# Substitutions at the interface of a minibinder and a nuclear transport factor 2 family protein

The binder covered a surface of nonpolar strand and helix residues, bordered by arginines, on a nuclear transport factor 2 family protein from Ilumatobacter sp. All structures and binding effects described here were computed, not measured.

Target sequence: MTEHDIAAQLGIQTLYSKYCYGIDGNDPDLLAECFDADGVFAVGEREFAGHEAIRAIASRGGGRPRHHYLNLWVKEVDGNTAVSTAYFLVVDLESGQTAGYGHYDDQVRLHDDGAWRFERRQVNFHWQSEAYRSHTAAVTTTES

Starting binder, 63 residues: SKEEKLKRVRELIEKIKENGNYEDPEVVEAFEEAASILKELEAEGEVDPIIIAVLFAQLLVGV

Structure prediction before any mutation:
């Protein structure tokens, strides 16, 4: 493991934490700063490209979801790009129950300002509670 | 009309933002109606795709 690989591990950990605070804190600027200017957020059949759409993702939630990333694995580092994955767990703070869990498949890039950002984040749900799944499905599928 | 559909979607999104209880039948119905209208607008192709994307993004929760 090189010094660059160690620095990437730490920088990508910071990125994953900022995403959680951005999306949970209804902080659209923080969430958008996690992504390249033309970065892509993907969930189900839907892709959301660019900061305008990505900011909008943070405009909802009202403080109920709480995201946790776990088991970050930076699989490949190639200069200023990397492939990474992690598990995630979302708790609903109102009910105290699990809202959903799954894993992220990510492509990340180191920028000139020293920050790592998502070029692409793919959200892969393994399970969601019925309440959350019905809302996600309404947006992310083309089937009624 | 597309203007009436967009107005309705925006009203539904505001209703959803004001009520954070995702299990409330009124919130569930508002989500389903908003998403359905957005899919119609998307298929019709008369609204800027960026506007459609932003409105769909405002419906996401727990992602």
């Amino acid at each position: 493991m090189t010094e660059h690989d160690i620095a990437a591990q730490l920088g990508i950990q910071t990125l994953y934490s900022k995403y959680c605070y951005g999306i949970d804190g209804n902080d659209p600027d923080l969430l958008a700063e996690c992504f390249d200017a033309d970065g892509v957020f993907a969930v189900g059949e839907r892709e959301f490209a660019g900061h305008e759409a990505i900011r909008a993702i943070a405009s909802r939630g009202g403080g109920r979801p709480r995201h946790h990333y776990l088991n970050l694995w930076v699989k490949e580092v190639d200069g200023n790009t990397a492939v990474s994955t992690a598990y995630f767990l979302v708790v609903d703070l109102e009910s105290g129950q699990t809202a959903g869990y799954g894993h992220y498949d990510d492509q990340v890039r180191l920028h000139d300002d020293g920050a790592w950002r998502f070029e692409r984040r793919q959200v892969n749900f393994h399970w969601q509670s019925e309440a959350y799944r019905s809302h996600t499905a309404a947006v992310t599928t083309t089937e009624s | 009309s597309k203007e009436e559909k967009l107005k309705r979607v925006r009203e539904l999104i505001e209703k959803i933002k004001e009520n954070g209880n995702y299990e409330d039948p009124e919130v569930v119905e508002a989500f389903e109606e908003a998403a359905s209208i957005l899919k119609e607008l998307e298929a019709e192709g008369e609204v800027d795709p960026i506007i459609i994307a932003v409105l769909f993004a405002q419906l996401l929760v727990g992602v």

The binder's third helix and tail lay against target F41, V43, F48, I57 and V139. Its second helix and the preceding loop met the target helix bearing Y132, H135 and A138. Each variant was made from the incumbent, the best design up to that point.

## 1. V54M+A57I

V54M+A57I was predicted to bind far worse than the starting design. In the binder's third helix, V54 had rested against target E52, and A57 against target F48, A56 and I57. The variant could not be placed reliably. A branched isoleucine may have overfilled the alanine's space, although neither substitution was tested alone.

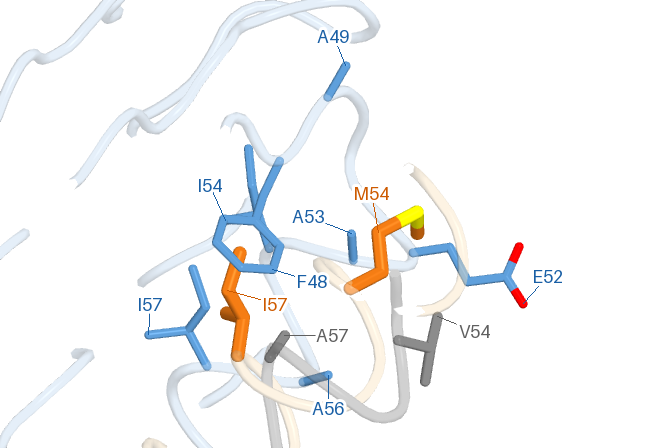
V54M+A57I overlaid on the earlier pose near target F48, E52, A56 and I57, with old side chains gray, new ones orange and target residues blue. Here and below, any dashes link polar atoms that lie close in one sampled model; a bond that most other predictions lack is treated as absent in the text.

## 2. L60W

With L60W, predicted binding was much weaker. Binder L60, just past the third helix, had nestled among target V43, F48, I57 and V139, whereas tryptophan yielded no dependable complex. Both side chains are hydrophobic, which suggested that the size or shape of the indole was at fault.

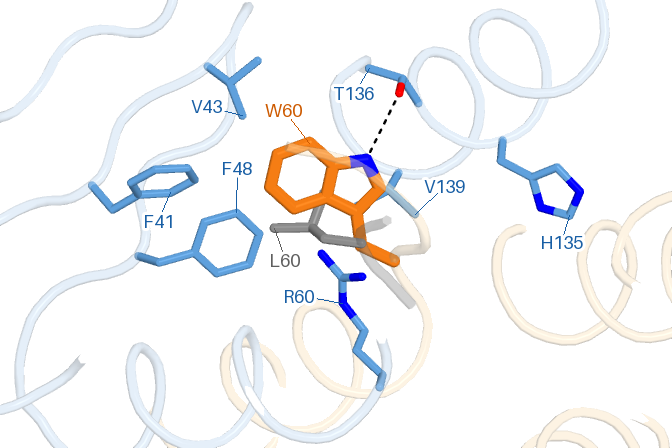
L60W among target V43, F48, R60 and V139.

## 3. V28I

V28I left predicted binding about the same and was not kept. Valine, in the binder's second helix, had only grazed target H135, and isoleucine made no lasting contact. Binder Y22 exchanged target R60 for contact with target A131 and a hydrogen bond to target D92, without evident net benefit.

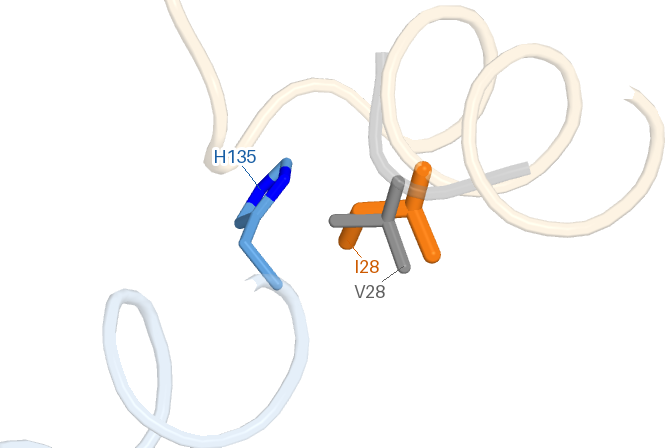
V28I beside target H135.

## 4. V63Y

The modelled interaction got weaker with V63Y. The binder's terminal valine had touched target F41 and F125 and formed a backbone hydrogen bond to target Y19. Tyrosine preserved these, reached target V43 and added hydrogen bonds to target H67 and T136. However, binder A57, L59 and L60 lost interactions with target I57, R60 and V43, respectively, so the ring may have fitted at its neighbours' expense.

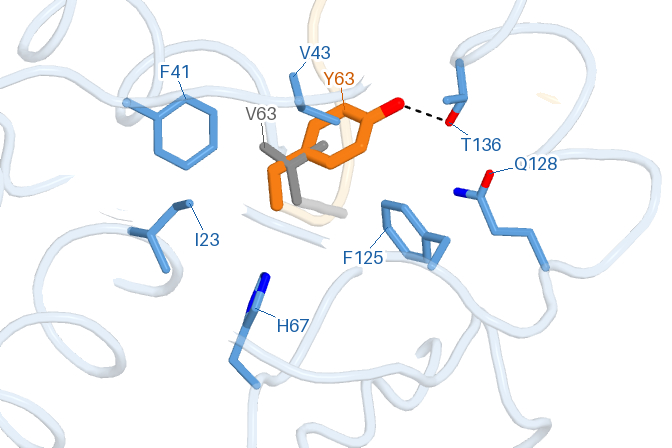
V63Y with target F41, V43, H67, F125 and T136.

## 5. A53W

Binder A53W was predicted to bind far more weakly. This third-helix alanine had lightly brushed target F48 and A53, and no credible binding arrangement emerged with tryptophan. Sparse contact evidently did not mean spare room: a bulky ring probably kept the helix from settling against the target strand.

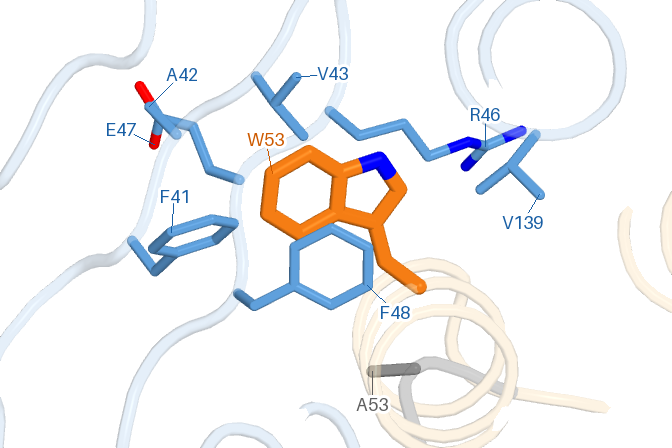
A53W superimposed on the earlier pose near target V43, R46, E47 and F48.

## 6. K39E

K39E made no appreciable difference to predicted binding and was set aside. From the binder's second helix, lysine had donated hydrogen bonds to the backbone of target A138 and T141. Glutamate lost these and sat near the like charge of target E143, while binder Y22 and L60 parted from target R60 and I57, respectively. The contacts did not explain this tolerance.

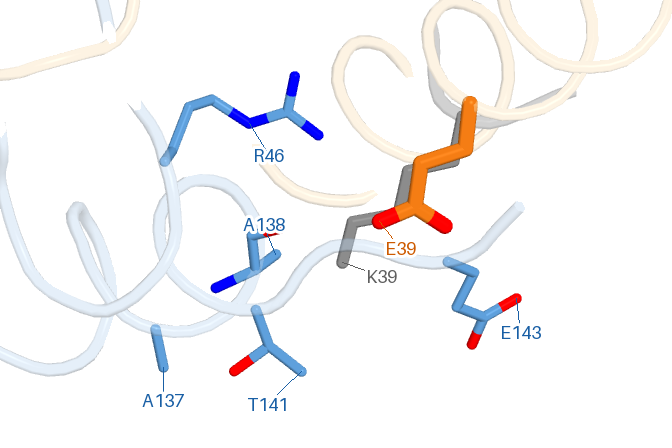
K39E near target A138, T141 and E143.

## 7. V28H+L60M

Predicted binding was far weaker for V28H+L60M. Binder V28 had been marginal beside target H135, whereas L60 had occupied the hydrophobic patch around target V43 and F48. The variant's placement was uncertain. Flexible methionine may have filled that patch less well than branched leucine, but an effect of the histidine could not be excluded.

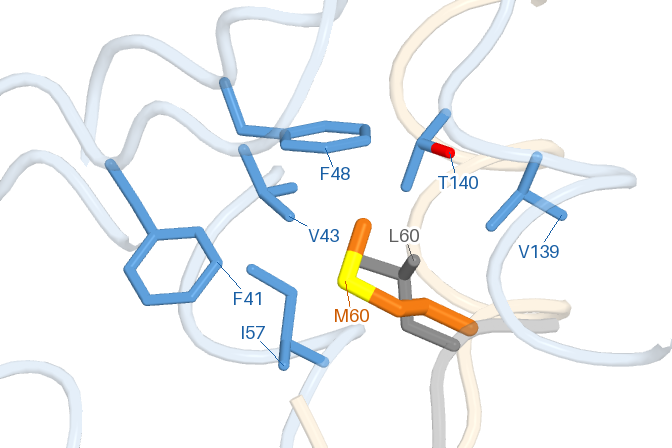
L60M amid target V43, F48, I57 and V139.

## 8. K39N

K39N was predicted to bind worse. The shorter asparagine only skimmed target R46 and A138, giving up lysine's hydrogen bonds to the target backbone. Glutamate had lost the same bonds without penalty, so their loss alone could not account for the result.

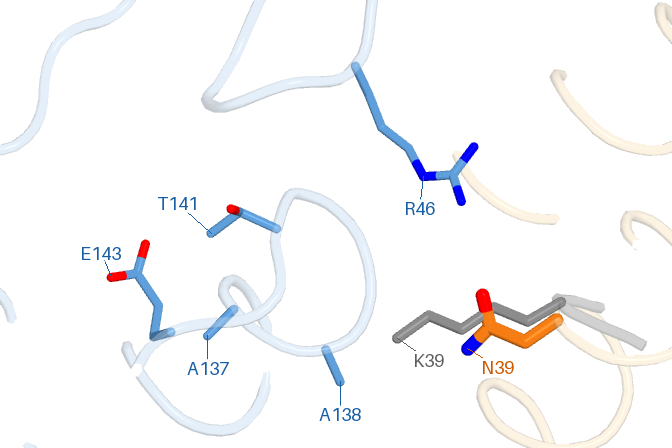
K39N near target R46, A138 and T141.

## 9. L59T

L59T made the modelled interaction much weaker. At the end of the binder's third helix, leucine had leaned on target V139 while its backbone hydrogen-bonded to target R60. No reliable complex was obtained with threonine, which is shorter, more polar and less suited to helices. It may have disturbed both packing and backbone position.

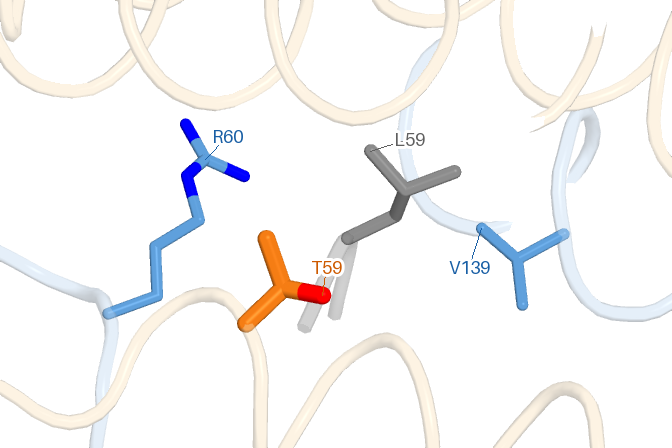
L59T overlaid on the earlier pose with target R60 and V139.

## 10. Y22W

The Y22W variant was predicted to bind far worse. Tyrosine, in the loop after the binder's first helix, had lain against target R60, R64, Y132 and H135, with a backbone hydrogen bond to the histidine. Tryptophan left the binding mode unresolved, suggesting that this partly polar site needed tyrosine's dimensions or hydroxyl as well as an aromatic ring.

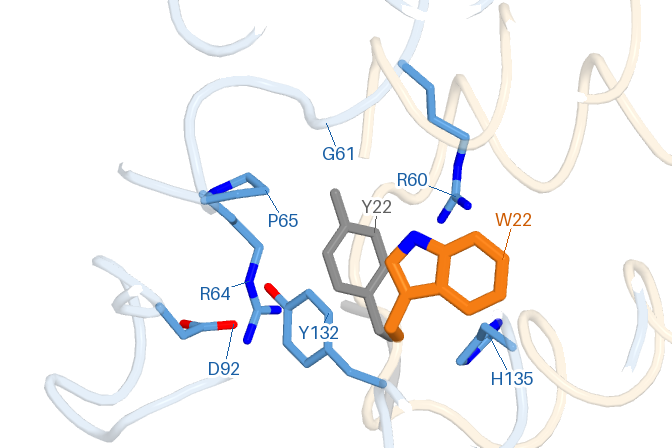
Y22W laid onto the earlier pose among target R60, R64, D92, Y132 and H135.

## 11. I50Q

I50Q was predicted to bind more tightly and replaced the starting design as the incumbent. Isoleucine, in the binder's third helix, had scarcely met target E52; glutamine hydrogen-bonded to the backbone of target A49. Binder V54 gained contact with target A53, although Y22 lost target R60 and L60 lost target V43 and I57. An amide plausibly suited this polar edge better than a hydrocarbon.

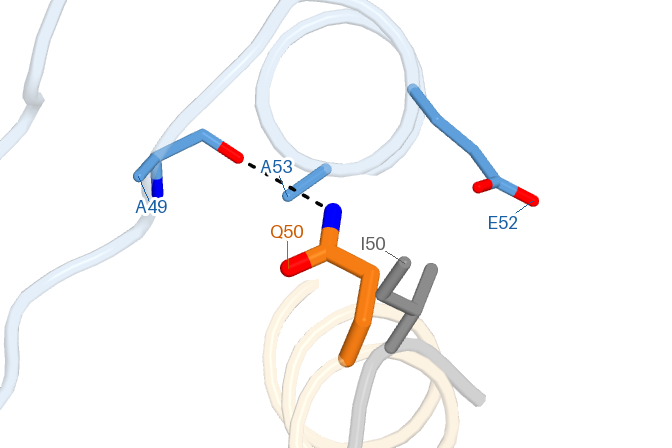
I50Q beside target A49, E52 and A53.

## 12. A53S

Predicted binding was stronger with binder A53S, which was carried forward alongside I50Q. Alanine had grazed target F48, and serine made similarly light contact with target E47, F48 and A53. Unlike tryptophan, it was presumably small enough for the gap. No new hydrogen bond appeared, leaving the gain largely unexplained.

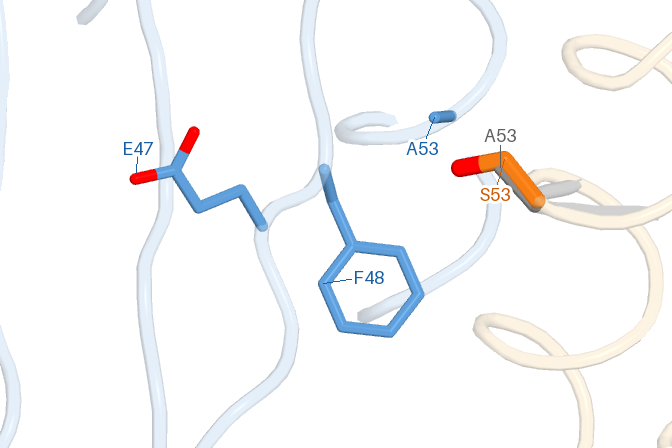
Binder A53S beside target E47, F48 and A53.

## 13. E32L+V61P

For E32L+V61P, the modelled interaction got far weaker than the incumbent's. In the binder's second helix, E32 had made no stable contact, and leucine hardly reached target A138. In the tail, V61 had touched target R60, Y132 and H135, whereas proline met target H135 and T136. Binder I16, Y22 and E23 also lost packing against target R60, R64 and A131, respectively, suggesting a wider shift that could not be assigned to either substitution.

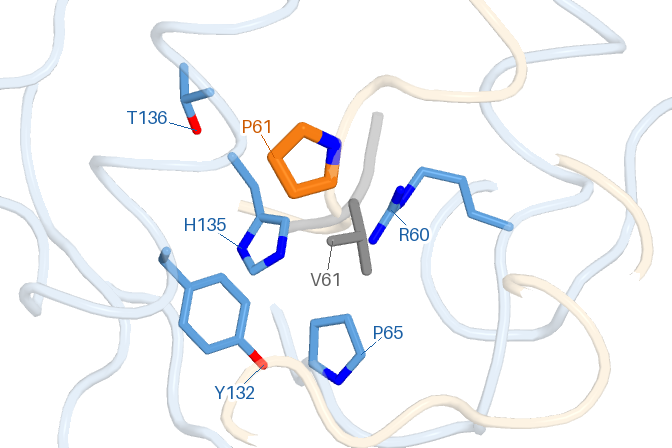
V61P with target R60, Y132, H135 and T136.

## 14. F31T+V61P

F31T+V61P was predicted to bind better and became the incumbent. F31, in the binder's second helix, had spread across target S134, H135, A138 and V139; the smaller threonine touched target H135 and hydrogen-bonded to it. Binder P61 rested on target Y132 and H135. Binder N21 and Y22 gained hydrogen bonds to target R64 and D92, respectively, while Q50 lost its bond to target A49. Proline had now accompanied opposite outcomes, so its partner substitution appeared to matter, although its own contribution remained unknown.

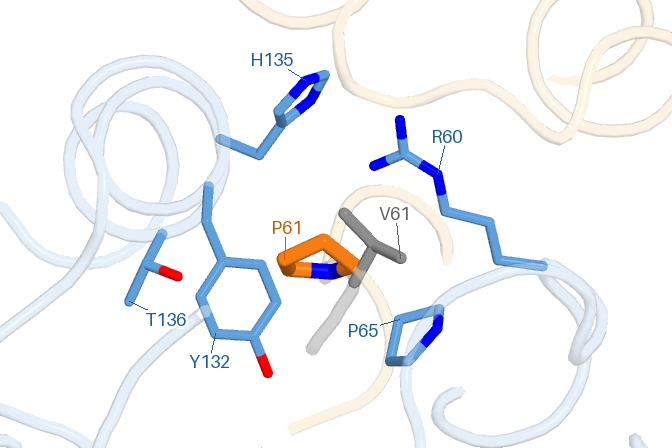
V61P with target R60, P65, Y132 and H135.

## 15. L60K

With L60K, the design was predicted to bind much more weakly. The incumbent's leucine had lain against target V43, F48 and V139, and the lysine variant found no convincing position. Burying a charge among these nonpolar side chains was probably too costly.

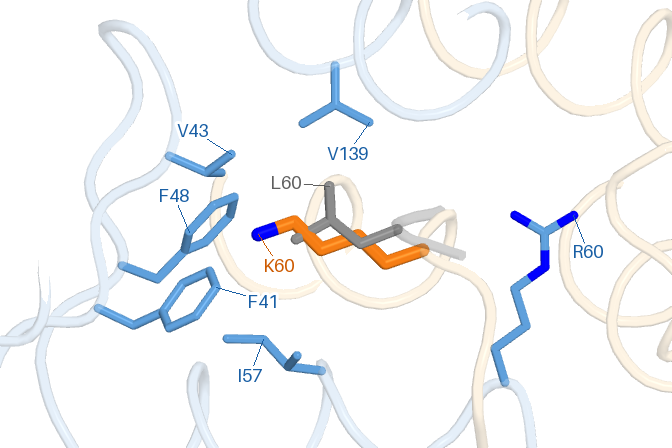
L60K superimposed on the earlier pose among target V43, F48, R60 and V139.

## 16. V28M

The modelled interaction was essentially unchanged by V28M, and the incumbent stood. Binder V28 by now rested on target H135, and the longer methionine also reached target S134. Binder Q50 regained its bond to target A49, but T31 lost its hydrogen bond to target H135 and E23 its salt bridge to target R64. Gains and losses may have cancelled.

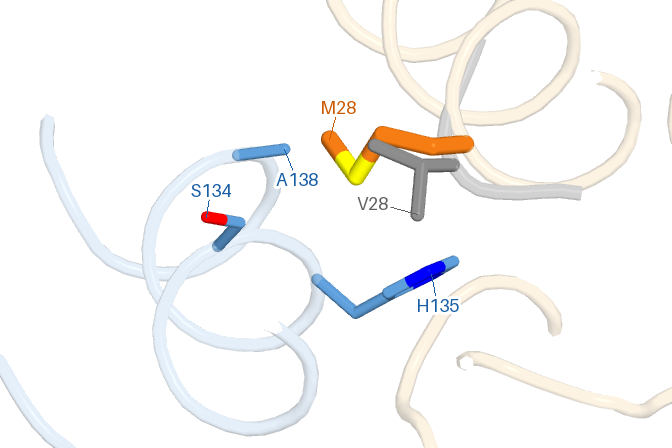
V28M near target S134, H135 and A138.

## 17. A57L

Predicted binding became far weaker with A57L. Leucine retained alanine's contacts with target F48, A56 and I57 and extended to target F41 and A53. Yet binder V54, Q58 and L60 came away from target A53, A56 and F48, respectively. The extra bulk probably wedged the third helix out of position, consistent with the earlier variant containing A57I.

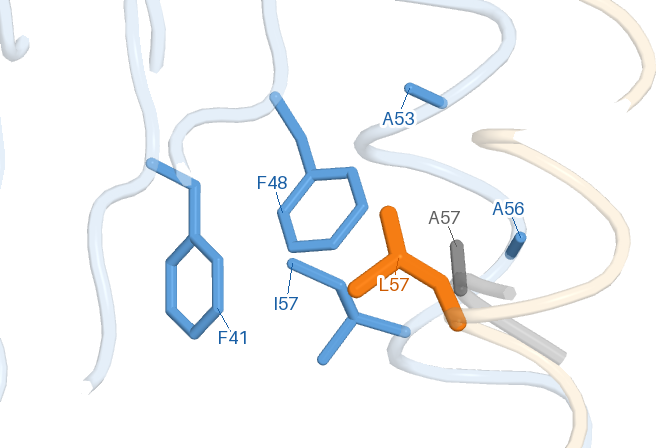
A57L among target F41, F48, A53, A56 and I57.

## 18. E32A+L60F

E32A+L60F was predicted to bind worse and was not retained. Alanine removed binder E32's faint contact with target S134 and A138. Phenylalanine kept leucine's partners, added target T136 and T140, and formed a backbone hydrogen bond to target R60. Meanwhile, binder V28 left target H135, and G62 lost its backbone bond to target H67. The ring may have displaced the tail, but the effects of the two substitutions were not separated.

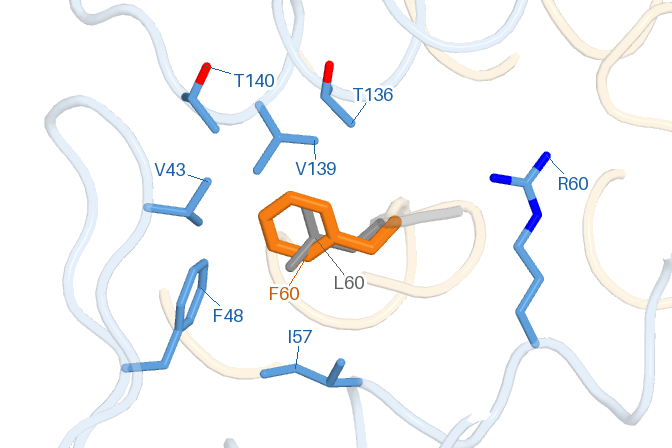
L60F with target V43, F48, R60, T136, V139 and T140.

## The final design and what the predictions favored

The best design, variant 14, carried F31T+I50Q+A53S+V61P. It was predicted to bind far more tightly than the starting design, and its interface was modelled with confidence.

Final binder: SKEEKLKRVRELIEKIKENGNYEDPEVVEATEEAASILKELEAEGEVDPQIISVLFAQLLPGV

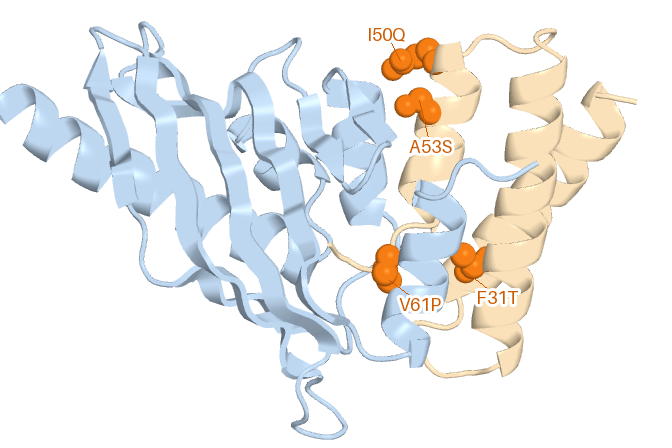
The whole final complex, with the target pale blue, the binder pale orange and side chains that differ from the start as orange spheres.

On the target's hydrophobic patch, the predictions favored nonpolar side chains of closely matched size: binder A57 against target F48, A56 and I57; binder L59 and L60 around target V139, with L60 also on target V43 and F48; and binder V63 against target F41 and F125. Nearby, binder position 53 did best with a small serine and position 50 with a polar glutamine.

Around target Y132 and H135, they favored binder Y22 and the combination of T31 with P61. Polar links surrounded these contacts, joining binder N21 and E23 to target R64, binder Y22 to target D92 and, farther along, binder E42 to target R46, although N21, E23 and E42 were never varied. Binder position 28 tolerated isoleucine and methionine, and position 39 accepted glutamate but not asparagine.

The predictions argued against bulky replacements at binder positions 22, 53, 57, 60 and 63, a positive charge at 60 and threonine at 59. Larger side chains that gained contacts of their own while their neighbours lost theirs did not improve predicted binding.